Reading substitutions in a nanobody against a putative nucleotidyltransferase

The target is a putative nucleotidyltransferase from Bacillota, possibly a single domain of it: MVNNLDERIVLRIREIGQLYPIERIVLFGSRARGDHRPTSDIDLAIFPLPGLNSRGHMISDLDELNTLLKIDTLIINRGVEPKIIDNILKEGVTLYERAGDKTP

The binder is a nanobody, numbered sequentially along its chain, and starts as: QVQLQESGGGLVQPGGSLRLSCAASGTISSSSLLGWYRQAPGKERELVASINGRSRGFYAESVEGRFTISRDNVKNTLYLQMNSLKPEDTAMYYCRDFNSGSWGQGTQVTVSS

The two are predicted to dock like this:
């Protein structure tokens, strides 16, 4: 997949994914589709491990990424419309995925 | 392969305390997210606490303020200090290493008068 983000930003997003109880972080929106402008927002969908209180600190760490671009985060929970989730999974690019037995 | 073994469960009265331990037989990455789950009879297994590689704990609302998760990377051991226990805390408690996906065998906690 073509990397639509600076590699340093991607590595930091993955570090944040490792530090928090997160299953997956997915890039979506124009940057995932490839029709973005250089100034387009970075749209991230966060799939948390359910049940834990972690959101405030995680969002603060994401806002402190070394970029002038706006980071838009969507926390995926039971209140998010299924069609939105389907679109994110269809067009999105997974930047981070936690797996205990990820690919043998 | 990391093998995990919980201990420290038991029978305790409401308001009491227990300290669970989870010993690993292999190397756990010092950066790994570790966690405690519990499962009451007839219910789904639920995550109640996790701790990251910087020793930061995250808690379910139902246990926040009463449970404290900690880790000792030198001893490869994960802990759960449970205070102010309630009957609804009764469950089999399992530890997990999210890096390897390994689970422990569980230790029973029973809170009853």
């Amino acid at each position: 997949m073509v990397n639509n983000l600076d590699e340093r930003i991607v590595l930091r997003i993955r570090e944040i994914g490792q530090l928090y109880p997160i299953e997956r972080i997915v890039l979506f929106g124009s940057r995932a589709r490839g029709d973005h402008r250089p100034t387009s927002d970075i749209d991230l969908a966060i799939f948390p491990l359910p049940g834990l209180n972690s959101r405030g600190h995680m969002i603060s760490d994401l806002d402190e990424l070394n970029t002038l671009l706006k980071i838009d985060t969507l926390i995926i929970n039971r209140g998010v419309e299924p069609k939105i989730i389907d679109n994110i999974l269809k067009e999105g690019v997974t930047l981070y995925e936690r797996a205990g037995d990820k690919t043998p | 392969q990391v093998q995990l073994q919980e201990s420290g469960g038991g029978l305790v009265q409401p308001g009491g305390s227990l300290r669970l331990s989870c010993a690993a037989s292999g190397t756990i990455s010092s950066s790994s997210l570790l966690g405690w789950y519990r499962q009451a009879p007839g219910k789904e297994r639920e995550l109640v606490a996790s701790i990251n590689g910087r020793s930061r704990g995250f808690y379910a609302e139902s246990v926040e303020g009463r449970f404290t998760i900690s880790r000792d990377n030198v001893k490869n051991t994960l802990y759960l200090q449970m205070n102010s226990l309630k009957p609804e805390d009764t469950a089999m408690y399992y530890c997990r290493d999210f890096n390897s996906g390994s689970w422990g065998q569980g230790t029973q906690v029973t809170v009853s008068s």

All structures and binding outcomes here come from computer prediction, and none has been measured.

In the binder's CDR2, Arg56 rests against the target's His57 and hydrogen-bonds to it. Does p.Arg56Glu improve predicted binding? Yes. Glu56 keeps both interactions with His57, and the pose shifts. Binder Arg54 gains a salt bridge to target Asp61, while binder Leu47 and Phe58 give up target Leu52 for Pro50 and Gly51, respectively. Binder Leu33 loses its close contact with target Arg98. The benefit may come from this resettling, perhaps helped by removing a positive charge near Arg54. This mutant becomes the parent sequence.

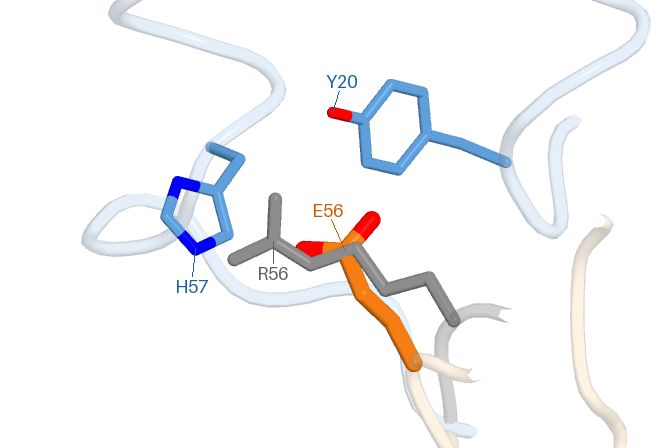
The p.Arg56Glu substitution near target Tyr20 and His57, with the old side chain in gray, the new one in orange and target residues in blue. Each close-up shows one of several predicted models, with close polar atoms joined by dashes; some don't hold up in repeat predictions, and the text doesn't count them.

The binder's Phe98, in CDR3, lies against the target's Arg98. True or false: p.Phe98Tyr strengthens predicted binding. False; it becomes far weaker. Tyr98 still meets Arg98, so the contacts do not explain the loss. Possibly the added hydroxyl finds neither room nor a partner. We keep phenylalanine for now.

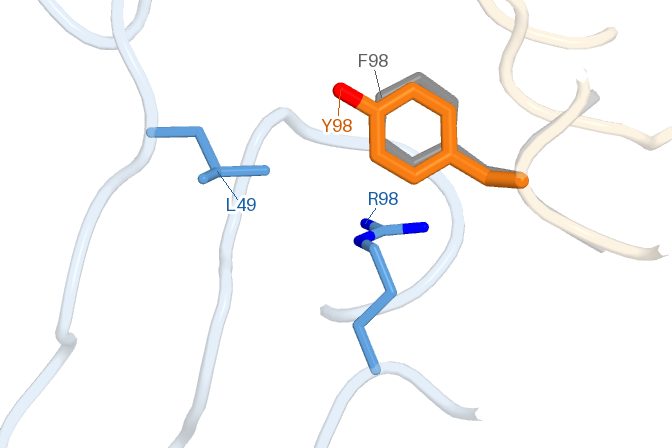
The p.Phe98Tyr substitution beside target Leu49 and Arg98.

Binder Tyr59, in CDR2, only grazes target Pro50 and Gly51. Is modelled binding enhanced by p.Tyr59His? No, it is essentially unaltered. His59 brushes Gly51 alone, and binder Arg54 loses contact with target Leu19. A ring this peripheral probably contributes little, and the parent sequence stands.

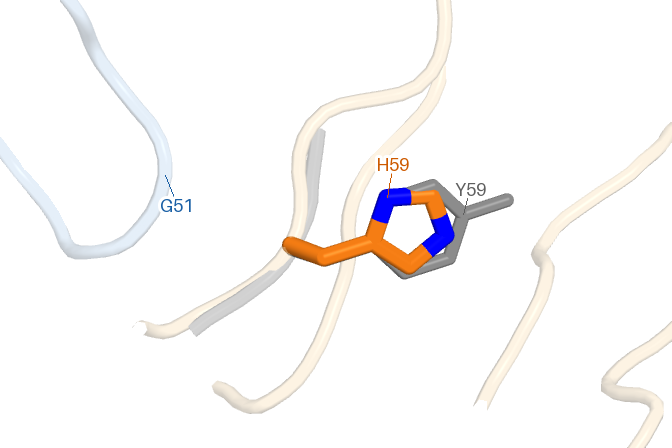
The p.Tyr59His substitution beside target Gly51.

Binder Asn99, in CDR3, has no lasting contact with the target in the parent sequence. Does p.Asn99Thr leave predicted affinity intact? Yes, it is about the same. Thr99 finds no steady partner either, so exchanging these small polar residues seems to matter little in this setting. Asparagine stays.

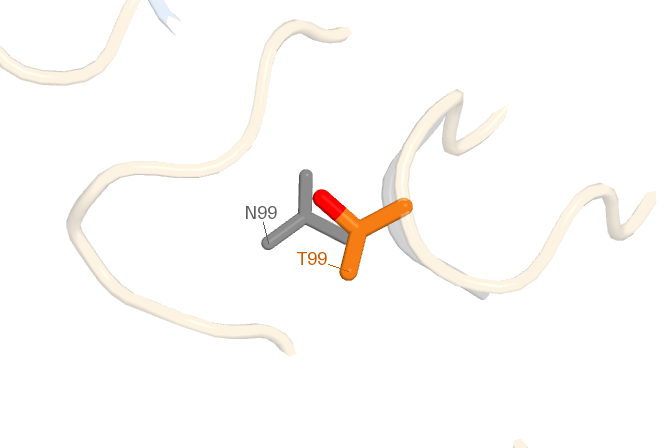
The p.Asn99Thr substitution, with no target residue near enough to draw.

In CDR1, binder Leu33 lightly touches the target's stretch from Gln18 to Pro21, along with Arg98. Does p.Leu33Val improve predicted binding? No, it makes it far worse. The mutant cannot be placed reliably on the target, so we have no new contacts to read. Valine is shorter and branches next to the backbone, and either feature might spoil the fit. We do not adopt it.

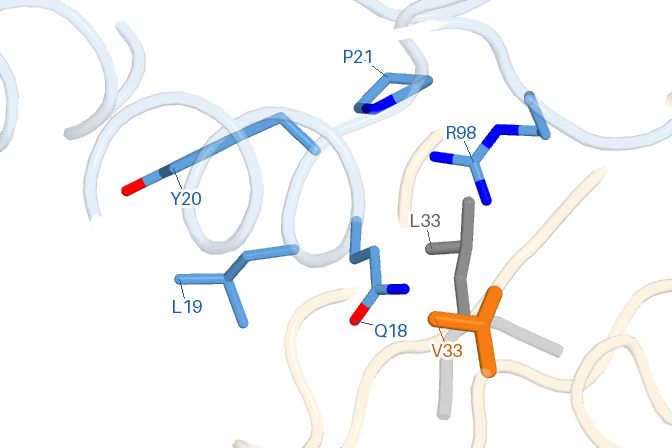
The p.Leu33Val substitution with target Gln18, Leu19, Tyr20, Pro21 and Arg98.

The ring of binder Phe58, in CDR2, sits against target Tyr20, Pro21 and Gly51. True or false: p.Phe58Leu strengthens modelled binding. False; it gets weaker. Leu58 keeps Pro21 but trades the others for target Ser54. The pose shifts, and binder Glu56 loses its hydrogen bond to target His57. Leucine is hydrophobic too, which suggests that the site also wants the breadth of a flat ring. Phe58 remains.

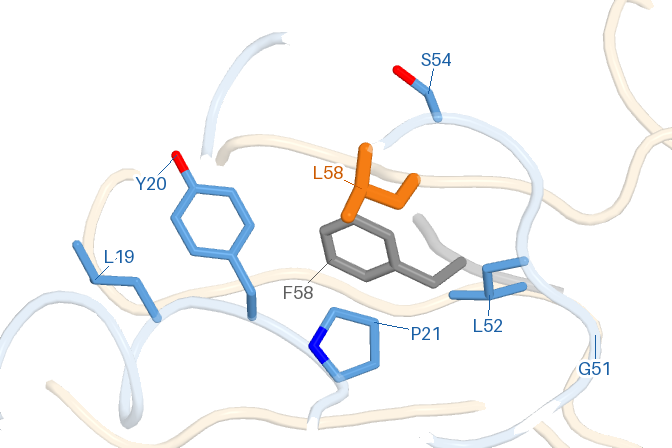
The p.Phe58Leu substitution among target Leu19, Tyr20, Pro21, Gly51, Leu52 and Ser54.

Take the same Phe58, with its contacts to target Tyr20, Pro21 and Gly51. Is predicted binding enhanced by p.Phe58Pro? No, it is greatly diminished, and no trustworthy arrangement of the complex emerges. Proline removes the aromatic surface, restricts the backbone and lacks an amide hydrogen, so it may disturb the binder's own structure as well. The parent sequence is unchanged.

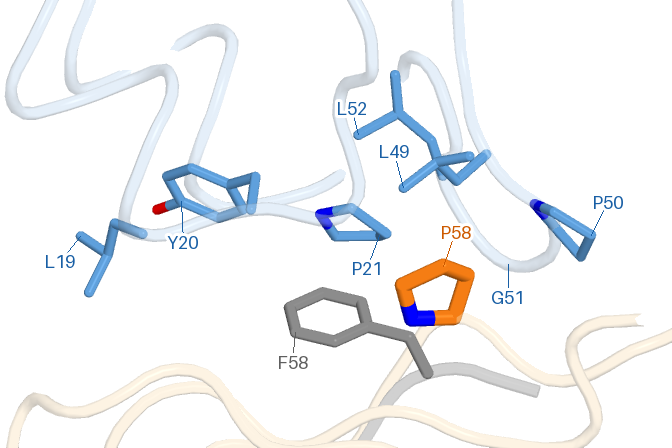
The p.Phe58Pro substitution, overlaid on the parent sequence's pose, with target Leu19 to Pro21 and Leu49 to Leu52.

Return to binder Phe98 and its contact with target Arg98. Does p.Phe98Met leave predicted affinity intact? No, affinity actually increases. Met98 stays against Arg98 and adds a hydrogen bond to it through the backbone. Elsewhere, binder Leu33 settles against target Tyr20, binder Asn99 meets target Gln18, and binder Arg96 hydrogen-bonds to the backbone of target Ala99. A flexible, nonpolar chain plausibly lets CDR3 seat more closely than a rigid ring does. The parent sequence now carries both Glu56 and Met98.

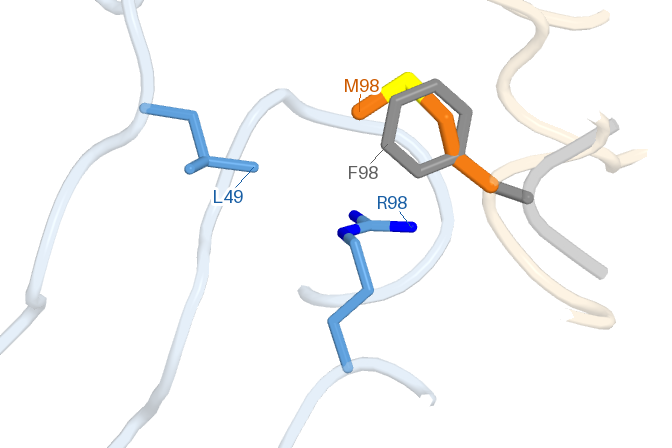
The p.Phe98Met substitution beside target Leu49 and Arg98.

Binder Tyr59 still just skims target Pro50 and Gly51. Does p.Tyr59Phe improve predicted binding? No, it is roughly neutral. Phe59 makes the same faint contacts, so the hydroxyl appears dispensable, in keeping with the tolerance for histidine here. We retain tyrosine.

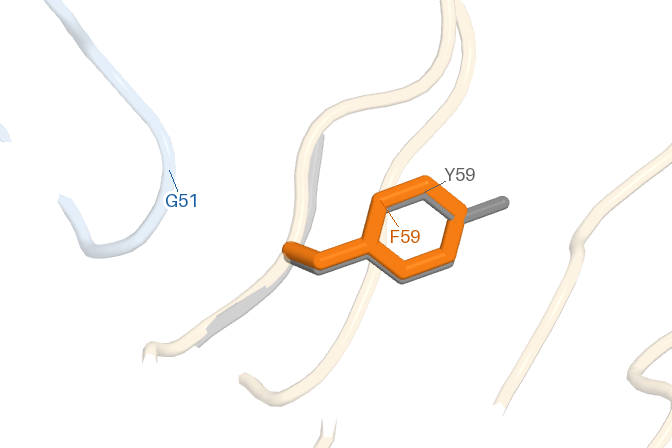
The p.Tyr59Phe substitution beside target Gly51.

Binder Phe58 continues to cover target Tyr20, Pro21 and Gly51. True or false: p.Phe58Asn strengthens computed binding. False; it weakens. Asn58 holds on to Pro21 and Gly51 but loses Tyr20, as leucine did. A small polar amide is probably a poor replacement for a ring lying against tyrosine and proline, and it is not carried forward.

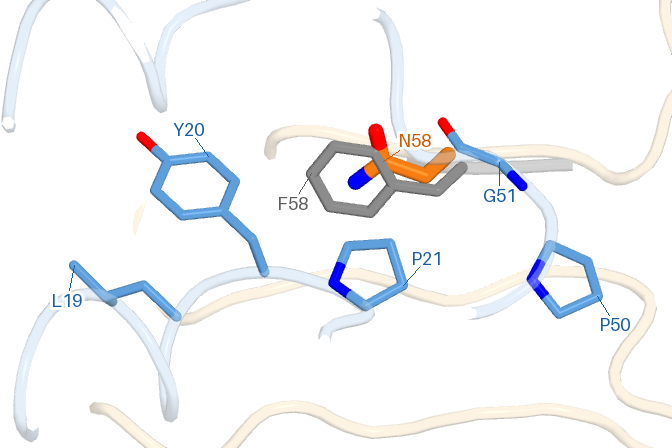
The p.Phe58Asn substitution among target Leu19, Tyr20, Pro21, Pro50 and Gly51.

Suppose a longer amide replaces Phe58 against target Tyr20, Pro21 and Gly51. Is predicted binding enhanced by p.Phe58Gln? No, it is sharply diminished. Gln58 touches target Pro21 and Arg55, leaving Tyr20 and Gly51. The disturbance spreads: binder Met98 loses its close fit with target Arg98, and framework Trp103 loses its fit with target Asp101. Extra length evidently does not replace the ring, which may help position the whole binder. Phenylalanine stays.

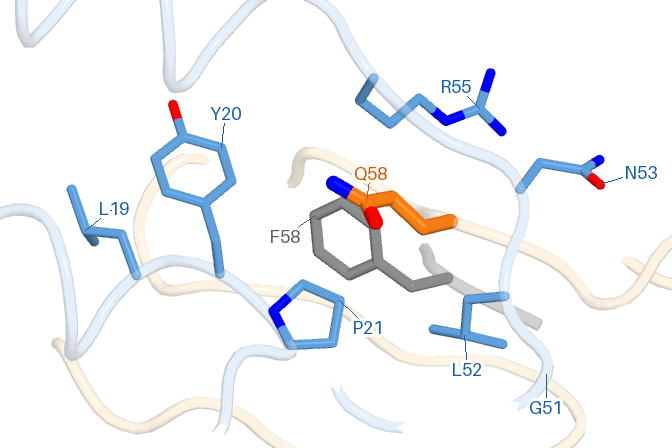
The p.Phe58Gln substitution among target Leu19, Tyr20, Pro21, Gly51, Leu52, Asn53 and Arg55.

In CDR3, binder Ser100 makes only glancing contact with target Ala99. Does p.Ser100Met leave expected affinity intact? Yes, it hardly moves. Met100 forms no consistent contact with the target, and a larger hydrophobic side chain presumably earns nothing without a surface to cover. We keep serine.

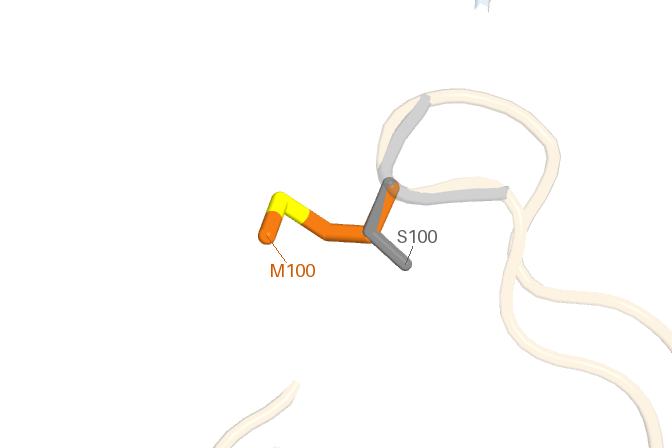
The p.Ser100Met substitution, with no target residue near enough to draw.

Binder Ser31, in CDR1, brushes target Gln18 and Leu19. Does p.Ser31His improve modelled binding? No, there is essentially no difference. His31 touches the same residues just as lightly, suggesting an edge position with room to spare. The parent sequence stands.

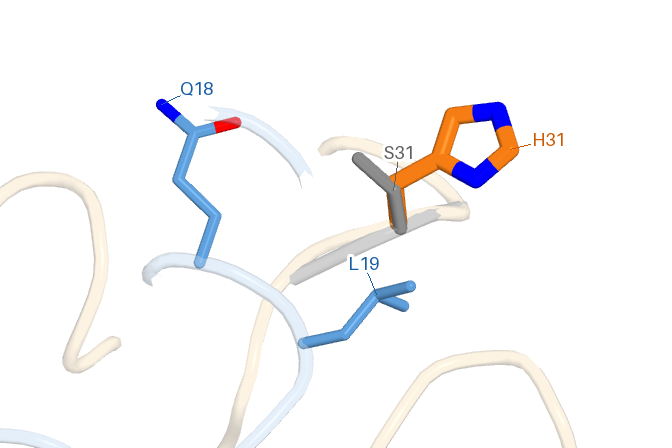
The p.Ser31His substitution beside target Gln18 and Leu19.

In the current parent sequence, binder Leu33 nestles against target Tyr20 and Pro21. True or false: p.Leu33Ala strengthens predicted binding. False; it gets weaker. Ala33 only grazes target Gln18 and Arg98, and binder Asn99 loses a hydrogen bond to that arginine. Both shorter replacements have cost something, so leucine's reach probably matters. Valine's larger loss came in a different parent, so size alone need not explain the difference. Leu33 remains.

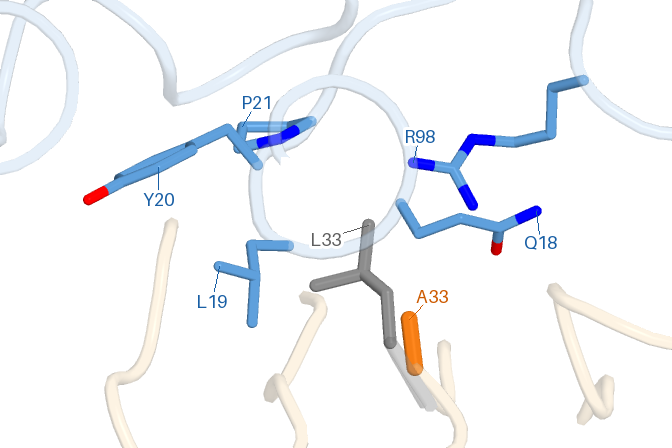
The p.Leu33Ala substitution with target Gln18, Leu19, Tyr20, Pro21 and Arg98.

Binder Ser50, in CDR2, is in slight contact with target Pro21. Is computed binding enhanced by p.Ser50Gly? No, it is diminished. Gly50 has no steady contact with the target. So faint a contact hardly explains the loss, though glycine might leave a small gap or loosen the backbone. Serine is retained.

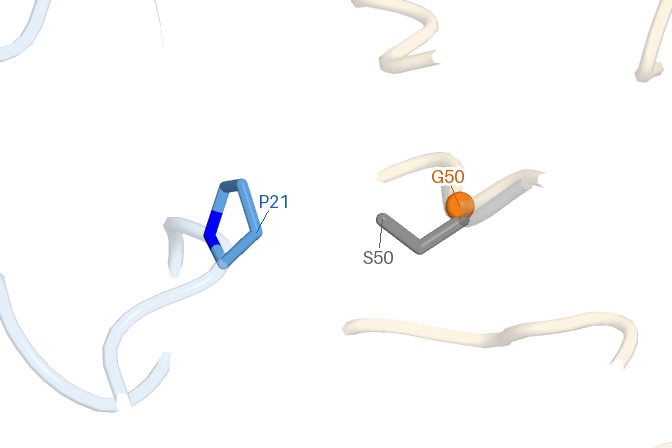
The p.Ser50Gly substitution beside target Pro21.

Binder Met98 lies along target Arg98 and shares a backbone hydrogen bond with it. Does p.Met98Gln leave predicted affinity intact? No, affinity drops. Gln98 only skims target Leu49, Arg98 and Ala99, and binder Glu56 fits less closely against target His57. Glutamine is similar in length and flexibility, so methionine's nonpolar character is probably part of its advantage. We keep Met98.

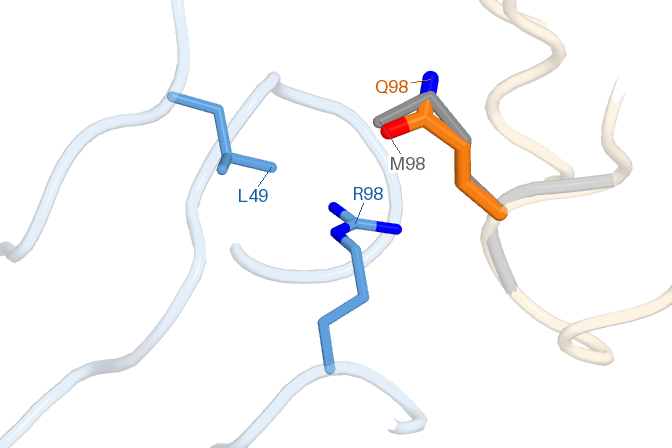
The p.Met98Gln substitution beside target Leu49 and Arg98.

The best design overall carries p.Arg56Glu and p.Phe98Met. It is predicted to bind far better than the starting nanobody, with a confidently modelled interface, and its sequence is: QVQLQESGGGLVQPGGSLRLSCAASGTISSSSLLGWYRQAPGKERELVASINGRSEGFYAESVEGRFTISRDNVKNTLYLQMNSLKPEDTAMYYCRDMNSGSWGQGTQVTVSS

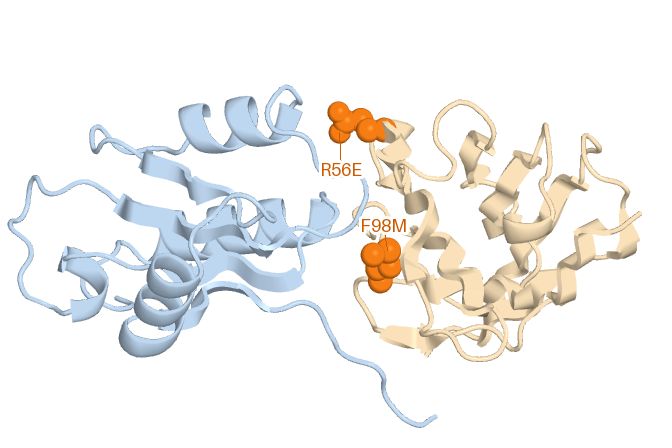
The final complex, with the target in pale blue, the binder in pale orange and the substituted side chains, Glu56 and Met98, as orange spheres.

So what does this target want from a binder? The predictions favor nonpolar cover over its Tyr20 and Pro21, supplied by the aromatic ring of binder Phe58 and the full length of Leu33. Against the target's Arg98, they favor a flexible, nonpolar methionine at binder position 98. Facing the target's His57, they prefer glutamate to arginine at binder position 56.

Other modelled contacts support these. Binder Leu47 meets target Leu49 and Pro50, binder Asn52 hydrogen-bonds to the backbone of target Leu19, and binder Arg54 pairs with target Asp61, although it also lies near the like charge of target Arg12. Binder Arg96, Asn99 and Trp103 hydrogen-bond to the target's loop from Arg98 to Asp101. None of these was varied in the final setting, so their individual worth is uncertain.

In the binder, the predictions argue against shortening Leu33, replacing Phe58 with leucine, proline or an amide, putting tyrosine or glutamine at 98, and trimming Ser50 to glycine. Positions 31, 59 and 100 tolerate the substitutions tried but gain nothing from them, as does 99 before Met98 arrives.